Designing a nanobody against a Legionellaceae response regulator receiver

The target was a response regulator receiver from Legionellaceae, and the binder was a nanobody, numbered sequentially along its chain. Every structure and binding outcome here was inferred by computation, and none was measured.

Target sequence: MMNELERNGRNNNSLRFLVVESSLGSRILIRSHLLELNHLVDMAWDDESVLELALMRVYDFILVDKSLNKNINCYELIERIQKNSVLNQHTPMIILTASHNEDTKAQDRATYFKKPISKKDTLQLLDFLNILKK

Starting design: EVQLVESGGGLVQPGGSLRLSCAASGRTFSTYDMGWFRQAPGQEREFVALIKGSGGSADYSDSAKGRFTISRDNAKNTVYLQMNSLKPEDTGVYFCAAIRLLYVLKMYWGQGTQVTVSS

Predicted complex (target, then binder):
Amino acid sequence: MMNELERNGRNNNSLRFLVVESSLGSRILIRSHLLELNHLVDMAWDDESVLELALMRVYDFILVDKSLNKNINCYELIERIQKNSVLNQHTPMIILTASHNEDTKAQDRATYFKKPISKKDTLQLLDFLNILKK
Amino acid sequence: EVQLVESGGGLVQPGGSLRLSCAASGRTFSTYDMGWFRQAPGQEREFVALIKGSGGSADYSDSAKGRFTISRDNAKNTVYLQMNSLKPEDTGVYFCAAIRLLYVLKMYWGQGTQVTVSS
């Protein structure tokens, strides 16, 4: 838990993330990269754990792995978070995939960000999110 | 829900200029932030420039600052990228993007236009 002085002393651009990722190895890497870059991060692995955290804490972004659970698609999970968490009903949500090049078959042809397993991918994601938040 | 078509790419010598255009169709162009991204061979797609739907403020990557200018014409549903002082490292496919960050980040892409900077 950071107090106000520590946040101001470290970087006023420090953000708090909730990341939903079912793979333990991926969770370790994603968390490590975000922490190394002076961000706060909570990790969740399924729909129940993400809802528990979202009920307790406000986040700047919620990052949801597209392939989280073959029985639950990420859009249904996002809707559940928005419906059940007053704290995060307006929190921007980012869908993560294994590759930027994956075209969606959805009506809107939307694409998604590459999962930040590497430091390079993490920096690219953060740079883009910081620009969008301005 | 929005369709994007880029144009204006081509072959240009180092130091030259190009102006890219991106025509948008579909609903409510003015509600989207509009951006340009590029992809060099063998590389991941990277951010170049973004212009906000509200207020029209612009932001640039470090490599684009001072050389590139993004602009938009909401009456024509068009976004532009003026590229000056082009360098060989600017070579790549340039993609227009329509971006909406409300609850879920949604990005819609054009098909891209090739820019080649070579002597």

The starting design laid CDR3 along a target strand, with binder Tyr103 and Leu105 forming backbone hydrogen bonds to target Met93. Binder Phe37, Phe47, Ile99 and Leu101 covered a hydrophobic helical patch formed by target Phe128, Ile131 and Leu132. Binder Glu44 and Asp59 made salt bridges with target Lys114 and Lys134, respectively. Each step applied changes to the best design so far, called the reference.

1. When D33F/K52R/D59V/L101I was applied, predicted binding strengthened greatly. In CDR1, Phe33 packed on target Leu132, where aspartate had made no steady contact. In CDR2, Arg52 bonded to the backbone of target Ile131, Leu132 and Lys134, whereas lysine had reached only Leu132. Val59 gave up its salt bridge, and Ile101 retained Leu132 but left Pro92. The pose shifted, breaking the Glu44 salt bridge and bonding binder Arg100 to the backbone of target Arg109. Better burial of Leu132 plausibly helped, though no change was isolated. This became the reference.

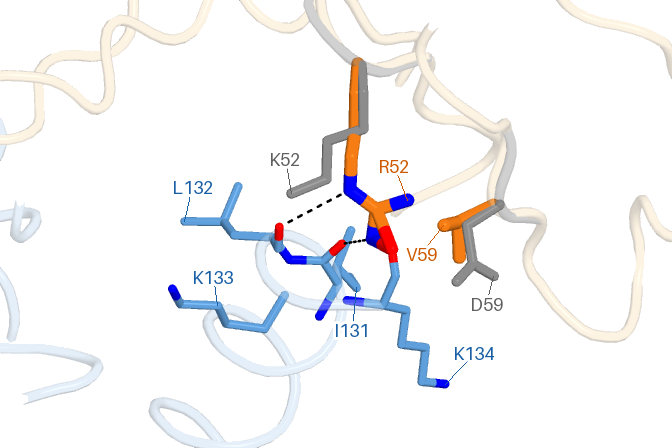
K52R and D59V near target Ile131, Leu132, Lys133 and Lys134, with the old binder laid onto the new pose, old side chains gray, new ones orange and target residues blue. Dashes in these pictures mark polar contacts in a single prediction; the text goes by what most predictions agree on, which may be fewer bonds.

2. Introducing L102S gave much looser predicted binding. Leu102 in CDR3 had rested against target His90, and with the small, polar serine the complex could not be placed reliably. Serine may have been too short for this site, or may have altered the loop's shape. The reference stayed.

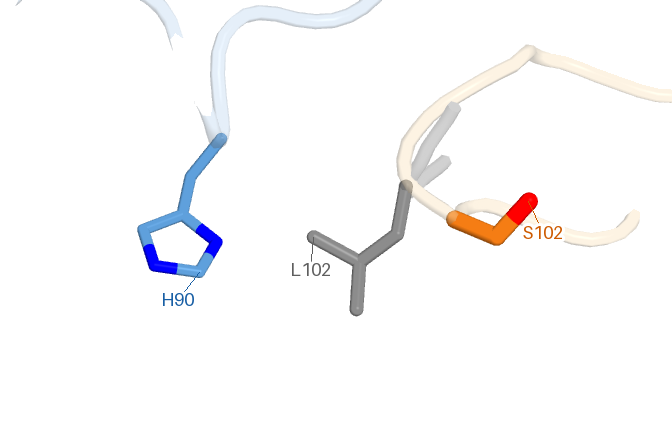
L102S beside target His90.

3. The verdict on I99P/R100L/I101L/K106R was a large predicted loss, and it was discarded. No dependable pose emerged. In the reference, binder Ile99 and Ile101 had covered target Leu132, Arg100 had bonded to Arg109, and Lys106 had touched Ala110. Proline restricts the backbone and leucine has no side-chain hydrogen-bond donor, but the four effects could not be separated.

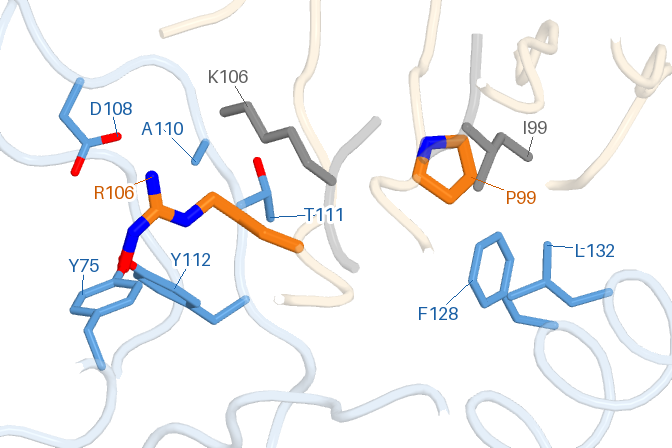
K106R and I99P with target Tyr75, Asp108, Ala110, Thr111, Tyr112, Phe128 and Leu132.

4. Following L102R/V104I, the target was predicted to be bound better than by the reference. Ile104, one carbon larger than valine, kept target Ile78, Ile95 and Ala110 and also reached Tyr75. Arg102 only grazed His90, which leucine had packed against. Fuller hydrophobic packing at 104 was a plausible cause, although neither change was tried alone. Both were carried forward.

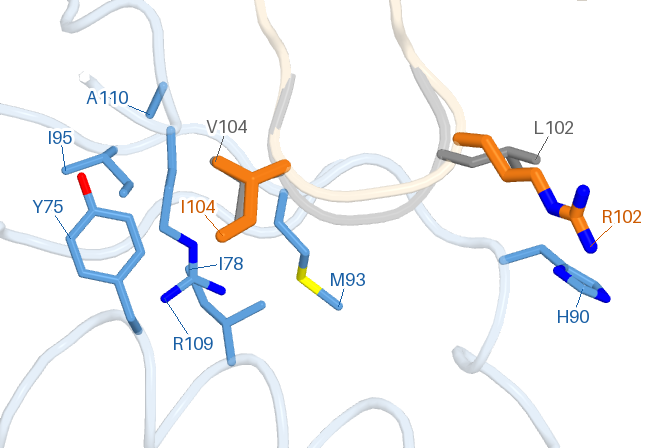
V104I and L102R with target Tyr75, Ile78, His90, Met93, Ile95, Arg109 and Ala110.

5. The S54R/I104L variant was predicted to bind far less tightly and was dropped. CDR2 position 54 made no steady contact with either side chain. Leu104 lost target Ala110, while binder Arg100 lost its bond to Arg109 and Leu105 lost Thr111 and Phe113. Leucine branches farther from the backbone than isoleucine, which may have unseated the neighboring residues.

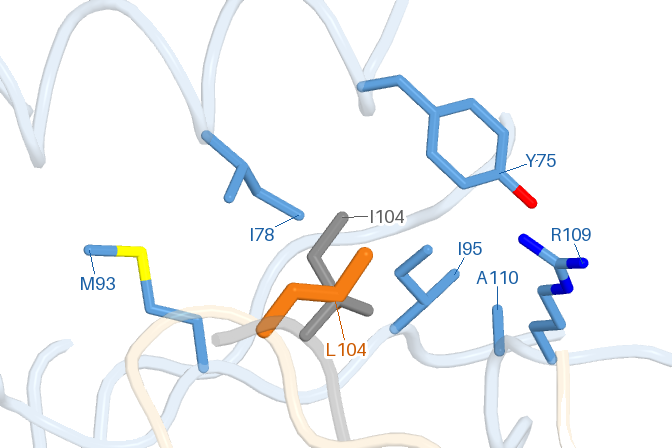
I104L with target Tyr75, Ile78, Met93, Ile95, Arg109 and Ala110.

6. When F33N/R102G/Y103F/K106R was applied, predicted binding weakened sharply, so the reference stood. The pose was too uncertain to read. Asparagine replaced the ring that had covered target Leu132, and glycine may have made CDR3 more mobile. The other two changes were chemically mild, but none could be blamed individually.

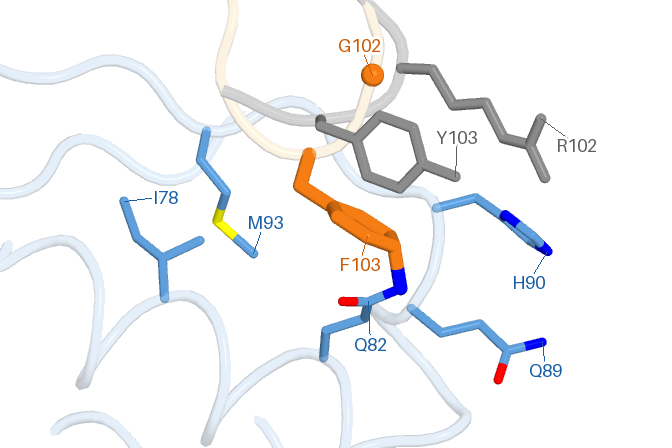
Y103F and R102G with target Ile78, Gln82, Gln89, His90 and Met93.

7. Introducing F33A/R102K gave much looser predicted binding, and the pair was set aside. Ala33 no longer reached target Leu132, while Lys102 brushed His90 much as arginine had. Binder Arg100 and Lys106 also lost their contacts with target Arg109 and Ala110. Removal of the aromatic ring seemed the likelier cause.

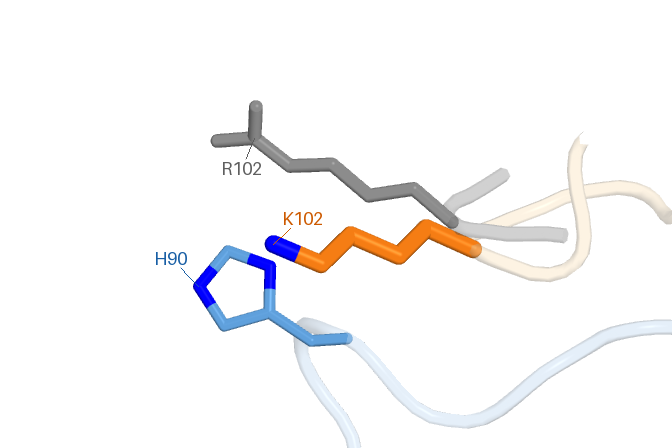
R102K beside target His90.

8. The verdict on F33L/L105I was a large predicted loss. Leu33 made only slight contact with target Leu132. In CDR3, Ile105 added target Phe61, Pro92 and Leu132 to its partners but lost the backbone bond to Thr111. Binder Arg100 released Arg109, and Ile104 and Lys106 left Ala110. The added packing, a new Glu44 salt bridge to target Lys120 and a Met107 backbone bond to Ala110 apparently did not compensate. The reference stayed.

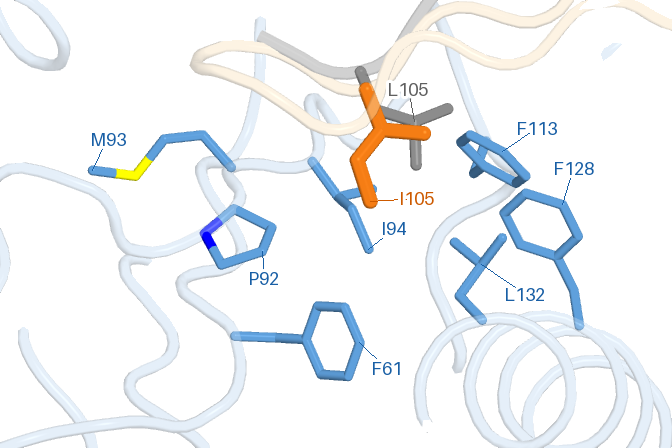
L105I with target Phe61, Pro92, Met93, Ile94, Phe113, Phe128 and Leu132.

9. Following I99V/R102N/Y103K/L105I, the target was predicted to be bound far worse than by the reference, which was retained. The shorter Val99 scarcely reached target Phe128 and Leu132, and Asn102 left His90. Lys103 kept the Met93 bond and added one to the backbone of Gln89. Ile105 again exchanged its Thr111 bond for broader packing. The pose shifted and the Arg109 bond disappeared, suggesting that new contacts could not replace a well-seated CDR3.

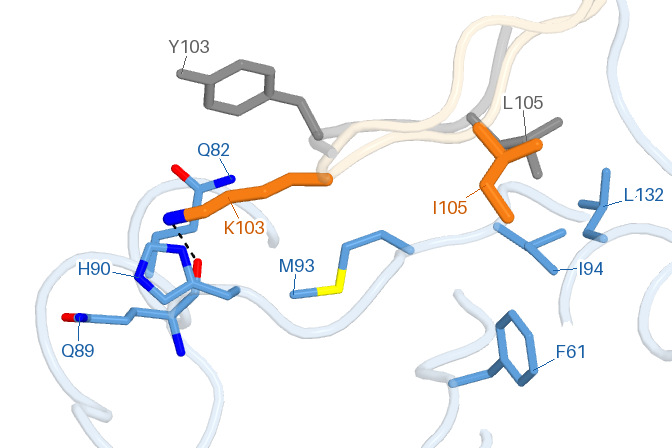
L105I and Y103K with target Phe61, Gln82, Gln89, His90, Met93, Ile94 and Leu132.

10. The I101Y/I104N variant was predicted to bind much less tightly and was not kept. It had no trustworthy pose. Tyrosine may have been too bulky where binder Ile101 had met target Pro92 and Leu132, and asparagine put a polar amide at the largely hydrophobic site of Ile104. Either could have been responsible.

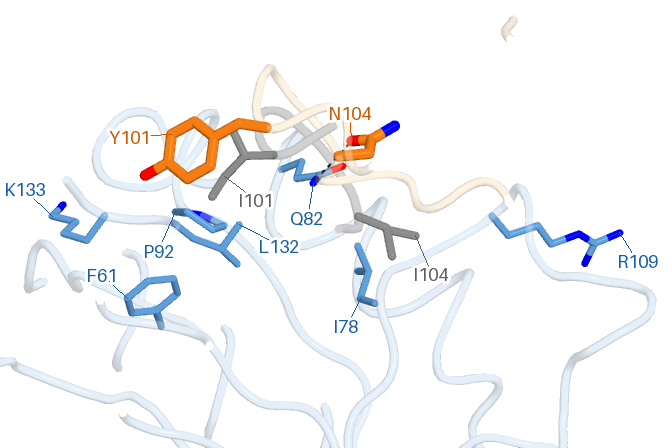
I104N and I101Y with target Phe61, Ile78, Gln82, Pro92, Arg109, Leu132 and Lys133.

11. When S57F was applied, predicted binding weakened greatly. Ser57 in CDR2 had only skimmed target Lys134, yet phenylalanine left the placement uncertain. That slight contact did not explain the loss, although a large ring might have crowded the target's C-terminus. Serine was retained.

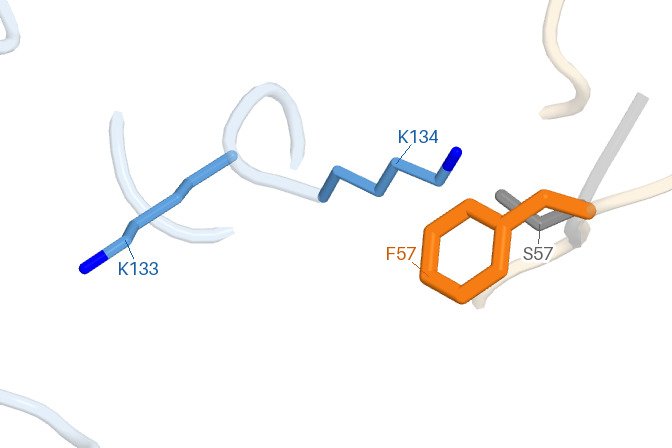
S57F near target Lys133 and Lys134, with the variant laid onto the earlier design's pose.

12. Introducing R52Q/S57A/Y103V/L105I gave far looser predicted binding, and the reference stood. No reliable pose was found. Glutamine is shorter than arginine and uncharged, so it probably could not reproduce binder Arg52's several bonds to the end of the target helix. Two β-branched residues also entered the CDR3 segment paired with target Met93, leaving the cause unresolved.

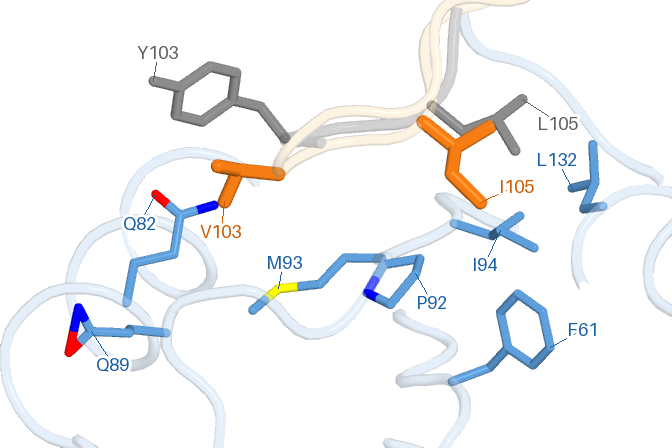
L105I and Y103V with target Phe61, Gln82, Gln89, Pro92, Met93, Ile94 and Leu132.

13. The verdict on L50M/I104S/L105K/K106S was a large predicted loss, and it was discarded. The binder could not be positioned with confidence. Its Leu50 had contacted target Ile131, and Lys106 had touched Ala110. The likeliest problem was replacing both Ile104 and Leu105 with polar residues, including a charge where leucine had faced target Ile94, Phe113 and Phe128.

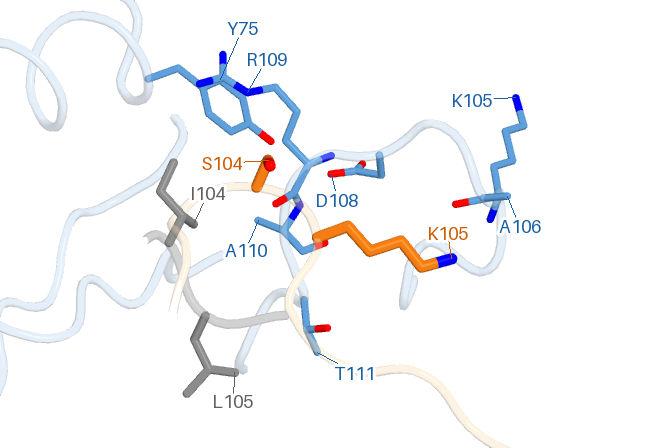
L105K and I104S with target Tyr75, Lys105, Ala106, Asp108, Arg109, Ala110 and Thr111, the variant laid onto the earlier design's pose.

14. Following Y103G, the target was predicted to be bound better than by the reference. Tyr103's only steady contact had been its backbone bond to target Met93, which glycine preserved, while binder Ile104 lost Ile95. The contacts did not explain the gain, though glycine may have eased strain in the loop. This became the reference.

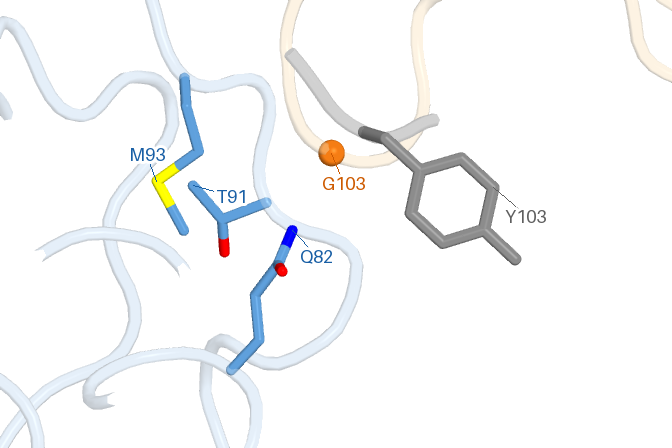
Y103G with target Gln82, Thr91 and Met93.

15. The I99L variant was predicted to bind less tightly, so isoleucine stayed. Binder Ile99 had spanned target Phe128 and Leu132, whereas leucine reached only Phe128. Since the two residues are isomers, this single change pointed to the importance of side-chain shape.

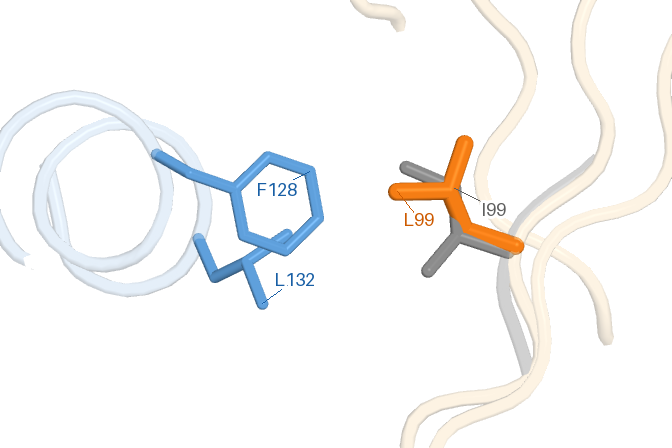
I99L with target Phe128 and Leu132.

16. When A58T was applied, predicted binding persisted about unchanged. Neither alanine nor threonine at this CDR2 position made steady contact with the target, consistent with a neutral result. The reference kept Ala58.

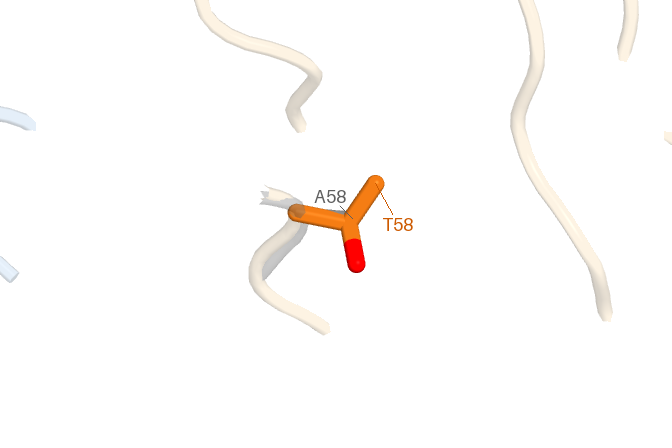
A58T, with no target residue close enough to be drawn.

The best design came from step 14 and carried D33F/K52R/D59V/L101I/L102R/Y103G/V104I. It had a confidently modelled interface and was predicted to bind far better than the start.

Final design: EVQLVESGGGLVQPGGSLRLSCAASGRTFSTYFMGWFRQAPGQEREFVALIRGSGGSAVYSDSAKGRFTISRDNAKNTVYLQMNSLKPEDTGVYFCAAIRIRGILKMYWGQGTQVTVSS

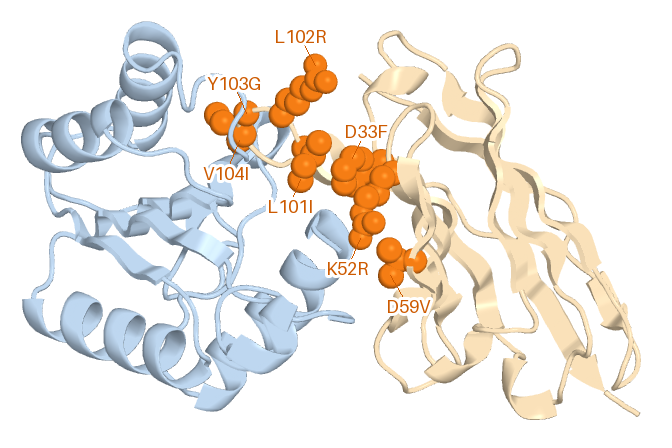
The whole final complex, with the target pale blue, the binder pale orange and side chains that differ from the start as orange spheres.

The predictions favored close hydrophobic cover of target Phe128, Ile131 and Leu132, supplied by binder Phe33, Phe47, Leu50, Ile99, Ile101 and Met107, with Arg52 bonding to the backbone at the helix end. They also favored CDR3 paired with target Met93 through Gly103 and Leu105. Isoleucine at binder position 104 suited target Tyr75, Ile78 and Ala110, while leucine at 105 suited Ile94, Phe113 and Phe128. Binder Arg100's bond to target Arg109 was absent from every large loss that retained a readable pose.

Single changes argued against serine at binder position 102, phenylalanine at 57 and leucine at 99. With less certainty, because they came in combinations, the predictions disfavored smaller residues at 33, polar residues at 104 or 105, and swapping isoleucine and leucine at either of those two positions.